The target is the terminase small subunit: MALISQAEWARKHGFSRQYANQLIKEGTLKAVEGKVDEEQADMALAAIRDLSKTEKRSSQESTELSTLLLKTRIKNEMERGKLLEARAKVEIGELIAVDEVKQAAFNKARIVRDNLLNIPDRVANLLASVDDASKIHELLSQEIRNSLEGLSRDES

The starting design is a 67-residue minibinder: SMSETEEFAEEIADALIKAIKLSGLDKEDAEDVFGSLSKQIAEGFDDEELFDYMYDKFEKAVEEEEQ

The predicted pose of the binder on its target:
Amino acid sequence: MALISQAEWARKHGFSRQYANQLIKEGTLKAVEGKVDEEQADMALAAIRDLSKTEKRSSQESTELSTLLLKTRIKNEMERGKLLEARAKVEIGELIAVDEVKQAAFNKARIVRDNLLNIPDRVANLLASVDDASKIHELLSQEIRNSLEGLSRDES
Amino acid sequence: SMSETEEFAEEIADALIKAIKLSGLDKEDAEDVFGSLSKQIAEGFDDEELFDYMYDKFEKAVEEEEQ
């Protein structure tokens, strides 16, 4: 049971008189006439130090581990997102649509070509009986339109 | 490919030239009719290169007849 001044107690533990006053203000230390019980003050300081070290160390380790797990989870979700996007592009069928559309268009173009190549034979007698450029254009344009009909139907 | 498009154009142009020759049109009317029909075909295939190749074939055919 030794009473010691606030200033001497602060000097003993290597901290400011203002810090000691703050501890008194908080109710952590009891001061009587500007003095503190050295034993009670030393026990209170030891308790503060233990709580501070334990809480800081435990909180820091938990935060660092949680941050690492969160970063890893974000990285994994980002890689899954990239994989899903690549798969969606393949499933939207750039490969399928290109191959099937090309094959269908190629078959139609062949049919249309053959029809166009047959126009002279189909209309030879009719063309020989018509000598008006406007009528000849109309006749040939209609034959071409009929030949191209296969292409237009599938696009509608 | 350009080779396939050019062959396609030549075959069609030759067919149209034969049909136009059967009609007996003069050169000016034949050119107007060929140009209009070639454009119609190129639009049907959605291929502007097809028109260019067909028209080139027609110009060569006209030059050959003038010689």
């Amino acid at each position: 049971m030794a009473l010691i001044s606030q200033a001497e107690w602060a000097r003993k533990h290597g901290f400011s008189r203002q810090y000691a006053n703050q501890l008194i203000k908080e109710g952590t230390l009891k001061a009587v006439e500007g003095k503190v019980d050295e034993e009670q003050a030393d026990m209170a300081l030891a308790a503060i130090r233990d709580l501070s070290k334990t809480e800081k160390r435990s909180s820091q380790e938990s935060t660092e581990l949680s941050t690492l797990l969160l970063k890893t989870r974000i990285k994994n979700e980002m890689e899954r997102g990239k994989l899903l996007e690549a798969r969606a592009k393949v499933e939207i069928g750039e490969l399928i649509a290109v191959d099937e559309v090309k094959q269908a268009a190629f078959n139609k173009a062949r049919i249309v070509r053959d029809n166009l190549l047959n126009i002279p034979d189909r209309v030879a007698n009719l063309l020989a009986s018509v000598d008006d450029a406007s009528k000849i254009h109309e006749l040939l344009s209609q034959e071409i339109r009929n030949s191209l009909e296969g292409l237009s139907r599938d696009e509608s | 490919s350009m080779s396939e498009t050019e062959e396609f154009a030549e075959e069609i142009a030759d067919a149209l030239i034969k049909a136009i020759k059967l009609s007996g049109l003069d050169k000016e009317d034949a050119e107007d009719v060929f140009g209009s029909l070639s454009k119609q075909i190129a639009e049907g295939f959605d291929d502007e290169e097809l028109f260019d190749y067909m028209y080139d074939k027609f110009e060569k055919a006209v030059e050959e007849e003038e010689q």

Every structure and outcome here reflects a computational prediction of the interface, not an experimental measurement.

The first design carries A19V, in the binder's first helix, where alanine rests against target P120 and L140. The mutation is predicted to impair binding, so the starting design remains the baseline. No reliable pose emerges, perhaps because a branched valine does not fit the space that alanine occupies.

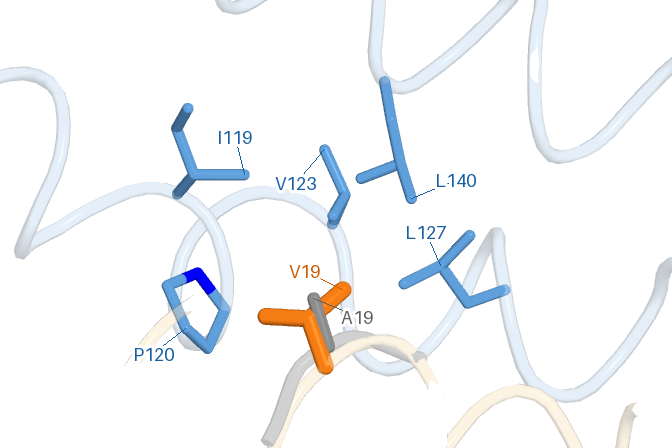
A19V overlaid on the earlier pose, with the old side chain gray, the new one orange, and target residues including P120 and L140 blue. Each close-up shows one of several predicted models, with close polar atoms joined by dashes; some don't hold up in repeat predictions, and the text doesn't count them.

D29V+L37M changes the second helix, where D29 touches target A133 and L37 sits among target H137, L140, S141 and I144. The pair comes out far behind in the prediction and is dropped. The binder cannot be placed with confidence. The longer methionine may crowd its site, but either mutation could be responsible.

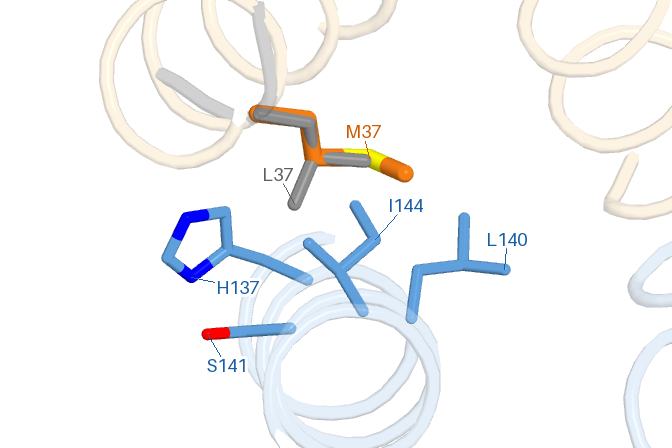
L37M overlaid on the earlier pose, with target H137, L140, S141 and I144.

A15K replaces a first-helix alanine that lies against target L117 and P120. It is predicted to improve binding and becomes the baseline. Lysine keeps both contacts and adds a salt bridge to target D121, so it probably suits a site where a nonpolar surface borders a negative charge. The pose also shifts: binder F8 gains target L116 and L117, and binder E4 replaces E11 as the salt-bridge partner of target R113.

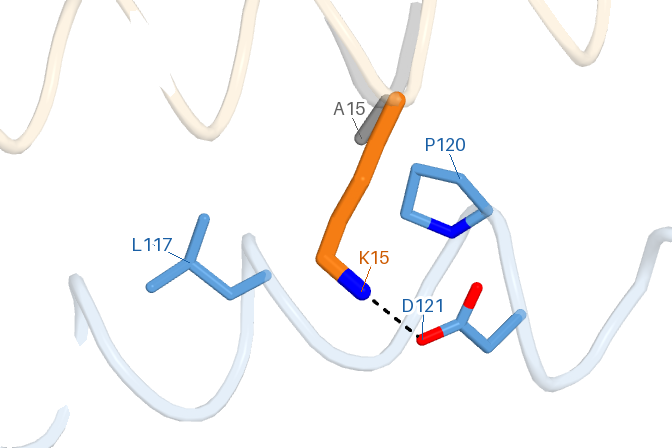
A15K with target L117, P120 and D121, the old binder overlaid on the new pose.

In the third helix, E48L replaces a glutamate that leans on target K75. Predicted binding is about the same, and the baseline stands. Leucine touches target K75, M78 and E79, and other contacts appear nearby, including a salt bridge from binder E59 to target K71. Added contact with this region apparently brings little net benefit.

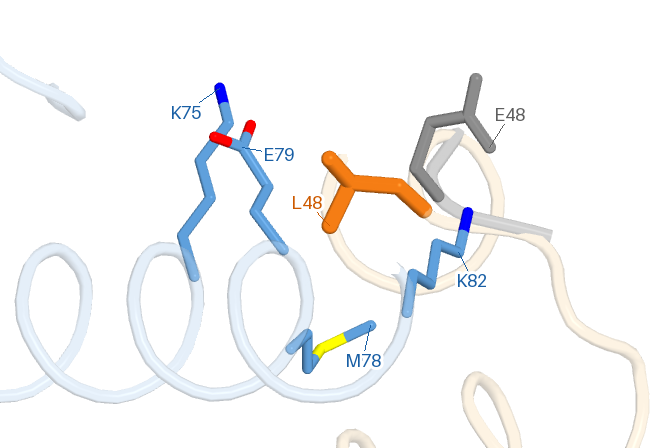
E48L with target K75, M78, E79 and K82, the old binder overlaid on the new pose.

E4M+T5M alters the start of the first helix. E4 pairs with target R113, while T5 has no consistent partner. The design is predicted to diminish binding sharply and is set aside. It yields no dependable pose. Losing the salt bridge is a plausible cause, since methionine is uncharged, although T5M may also contribute.

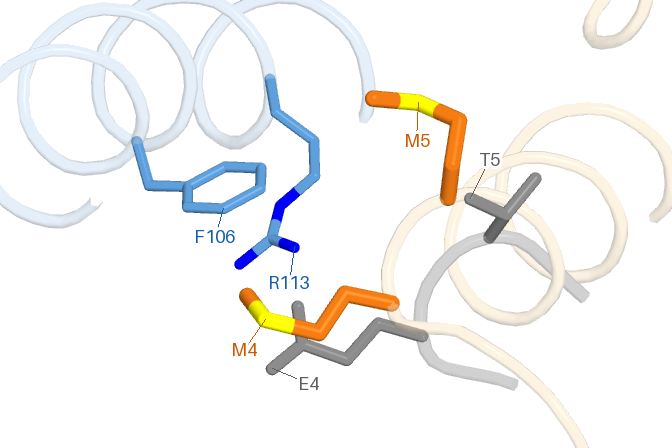
E4M+T5M with target F106 and R113.

D32S changes a second-helix aspartate that makes no lasting contact with the target. This design comes out ahead in the prediction, making A15K+D32S the baseline. The serine has no steady partner in this structure either, so the contacts do not explain the gain.

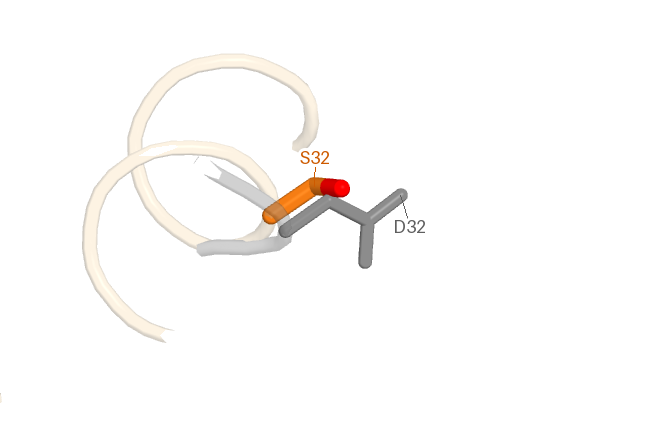
D32S, with no target residue near enough to draw.

I12Y+Q40N involves two helices. Binder I12 lies against target L116 and L117, while Q40 touches target I144 and hydrogen-bonds to the side chain and backbone of target S141. The pair is predicted to impair binding severely and is not kept. No trustworthy pose results. Asparagine may be too short to preserve the hydrogen bonds, or the tyrosine hydroxyl may sit poorly among leucines; this design cannot separate the two.

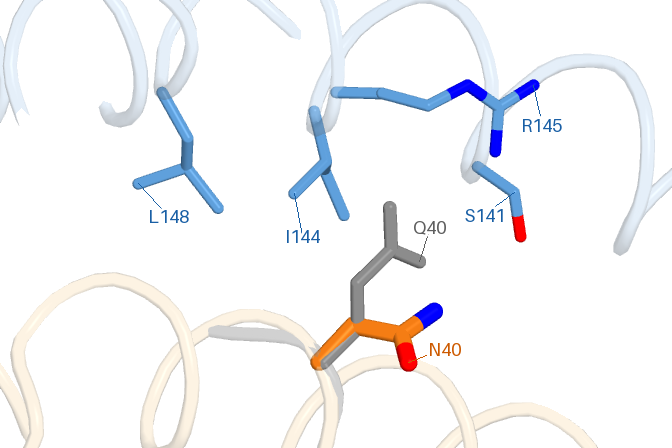
Q40N with target S141, I144, R145 and L148.

L37Y puts an aromatic ring where leucine meets target H137, L140, S141 and I144. In the prediction it comes out far behind, and leucine stays. The binder's placement becomes uncertain, suggesting that there is too little room here for a large, rigid side chain.

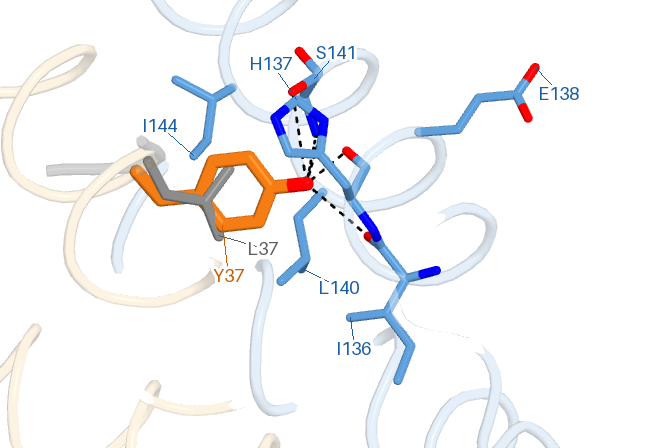
L37Y with target residues including H137, L140, S141 and I144.

F8I replaces the first-helix phenylalanine that spans target R113, L116 and L117. The mutation is predicted to diminish binding greatly and is discarded. No convincing complex forms. The shorter, branched isoleucine probably cannot cover the surface that the flat ring does, so hydrophobicity alone seems insufficient.

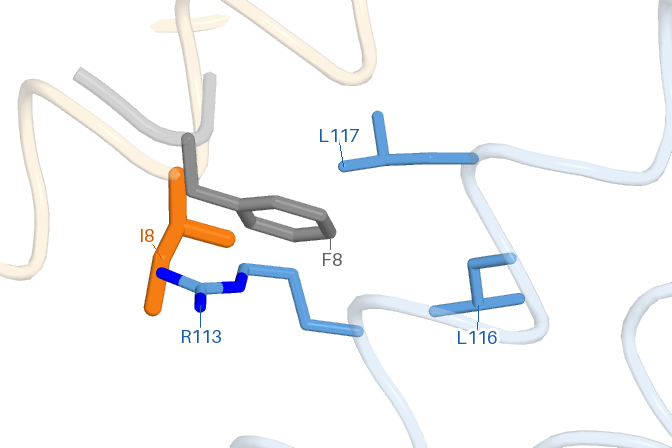
F8I with target R113, L116 and L117.

L37Q substitutes a polar side chain for the leucine facing target H137, L140, S141 and I144. It comes out roughly level in the prediction, leaving the baseline unchanged. Glutamine hydrogen-bonds to H137 and S141 while still touching L140 and I144. The pose shifts, bringing binder I12 to target P120 and binder G24 to target V130, but binder V33 and S36 lose their packing against H137. Gains and losses may cancel, and position 37 appears not to require a hydrophobic residue.

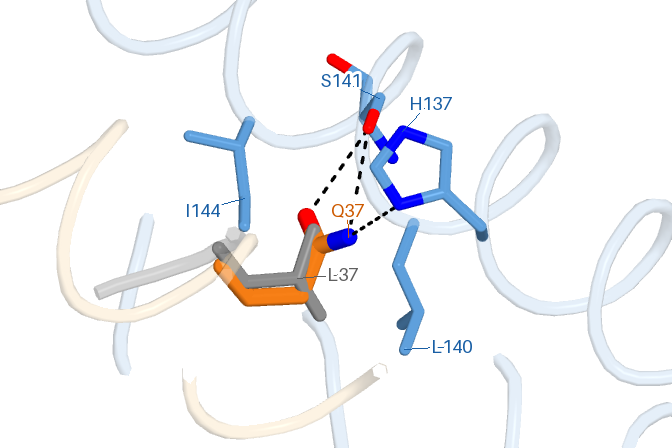
L37Q with target H137, L140, S141 and I144.

K15W exchanges the lysine that touches target L117 and P120 and pairs with D121. This mutation is predicted to impair binding strongly, so lysine is retained. Tryptophan instead contacts target I119, P120 and I144. The salt bridge disappears, binder L16 and A19 lose target P120, and binder F8 loses target L116. The bulky ring likely gains its contacts at its neighbors' expense.

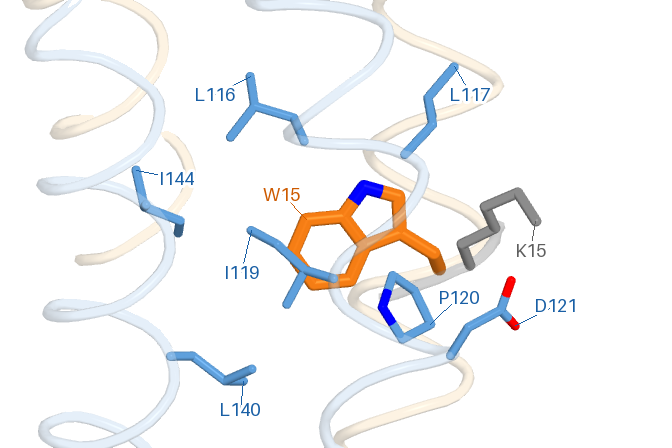
K15W with target residues including L117, I119, P120, D121 and I144.

V33A trims a second-helix valine that rests on target H137. The design comes out far behind in the prediction and is not carried forward. With no reliable pose to inspect, the cause is uncertain, but alanine may leave a gap where valine supports the histidine ring.

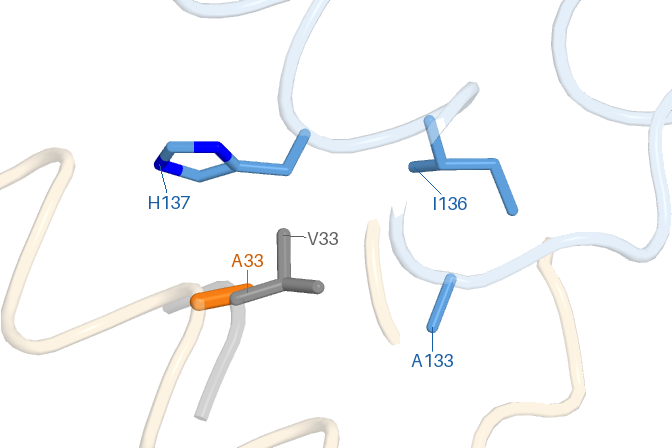
V33A with target A133, I136 and H137.

E11L removes the charge from a first-helix residue lying beside target L117. Predicted binding hardly changes, and the baseline keeps glutamate. Leucine touches the same target residue, suggesting that the carbon portion of either side chain is enough for this contact.

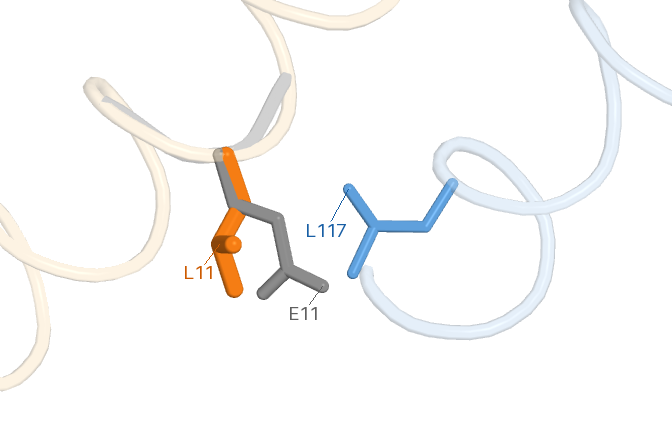
E11L with target L117, the old binder overlaid on the new pose.

I12F+L37A enlarges one side chain and shrinks another. Binder I12 contacts target L116 and L117, and L37 contacts target H137, L140, S141 and I144. Together the mutations are predicted to boost binding, and both join the baseline. F12 keeps the leucines and reaches target P120, whereas A37 only grazes I144. As the pose shifts, binder L16 gains target L140, A19 gains A124, and S23 trades I136 for L127, while binder K15 leaves L117. The small alanine may let the helices resettle around the larger ring, but neither mutation can be credited alone.

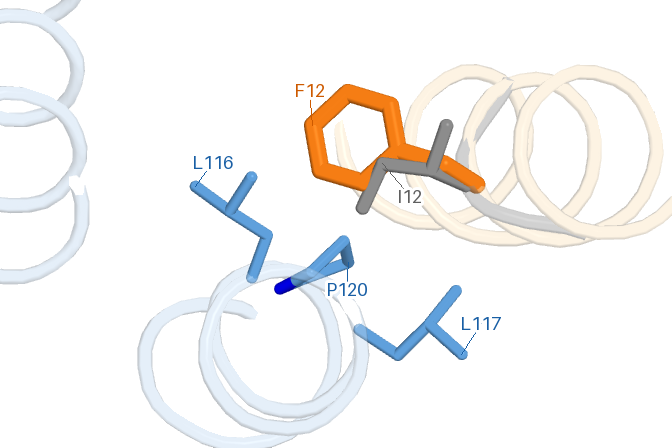
I12F with target L116, L117 and P120, the old binder overlaid on the new pose.

V62A shortens a third-helix valine with no persistent target contact. The prediction is essentially unchanged, and the mutation is not adopted. Alanine also has no regular partner, consistent with a position that contributes little to the interface.

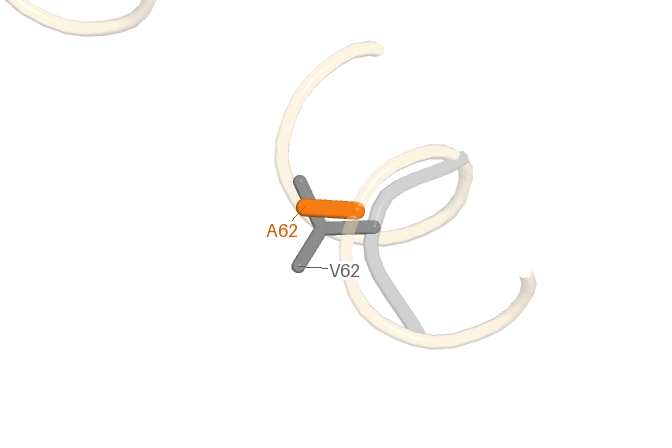
V62A, the old binder overlaid on the new pose, with no target residue near enough to draw.

G24N+D46P changes two loop residues. The backbone of G24 hydrogen-bonds to that of target V130, while D46 has no stable contact. The pair is predicted to diminish binding, so the baseline holds. N24 merely brushes target V130 and D131, without the hydrogen bond, and P46 gains no partner. Glycine may allow the turn that this bond needs, although proline could also distort its own loop.

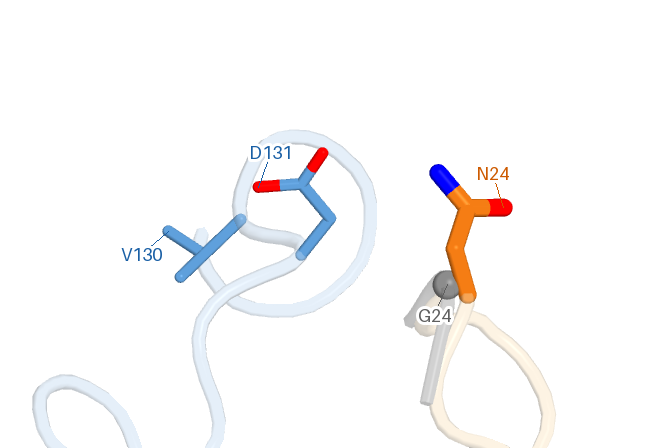
G24N with target V130 and D131.

K15A+V33I replaces the lysine that touches target P120 and pairs with D121, along with the valine that now meets target A133, I136 and H137. The design comes out far behind in the prediction and is dropped. A15 retains only P120, and I33 loses A133. Binder G24 also loses its hydrogen bond to target V130, and binder F45 its contact with target L148. The missing salt bridge is a likely contributor, given the earlier A15K result, but the effect of V33I is not isolated.

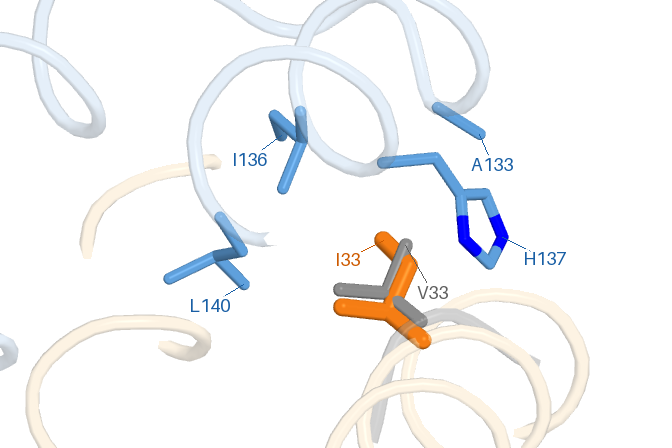
V33I with target A133, I136, H137 and L140.

The best design overall carries I12F+A15K+D32S+L37A. It comes out far ahead of the starting design in the prediction, with a confidently modelled interface. Its sequence is: SMSETEEFAEEFADKLIKAIKLSGLDKEDAESVFGSASKQIAEGFDDEELFDYMYDKFEKAVEEEEQ

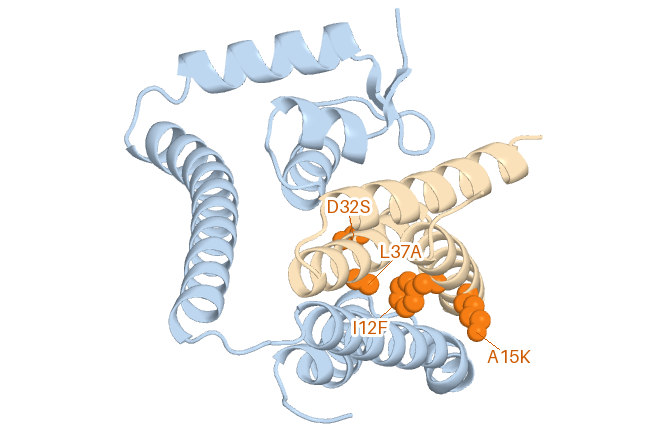
The whole final complex, with the target pale blue, the binder pale orange, and side chains that differ from the start as orange spheres.

The predictions favor a binder that covers the largely nonpolar faces of two helical stretches of the target, A109 to A128 and A133 to L151. Phenylalanines at binder positions 8 and 12 cover target L116 and L117, while binder I41 and F45, never varied here, extend the packing to target I144, L148 and L151. Small or moderate side chains are favored where space seems limited: alanine at 19, valine at 33, and alanine at 37 when paired with F12.

Polar contacts complete the modelled interface. Binder K15 pairs with target D121 and binder E4 with target R113, while binder Q40 hydrogen-bonds to target S141 and binder G24 to the backbone of target V130. Serine is favored over aspartate at binder position 32, and in the best design it hydrogen-bonds to target H137. The predictions argue against large aromatics at binder positions 15 and 37, valine at 19, and shrinking F8 or V33. Paired mutations that disturb the salt bridges or the hydrogen bonds of G24 and Q40 also fare poorly, while leucine at 11 or 48 offers no clear predicted advantage.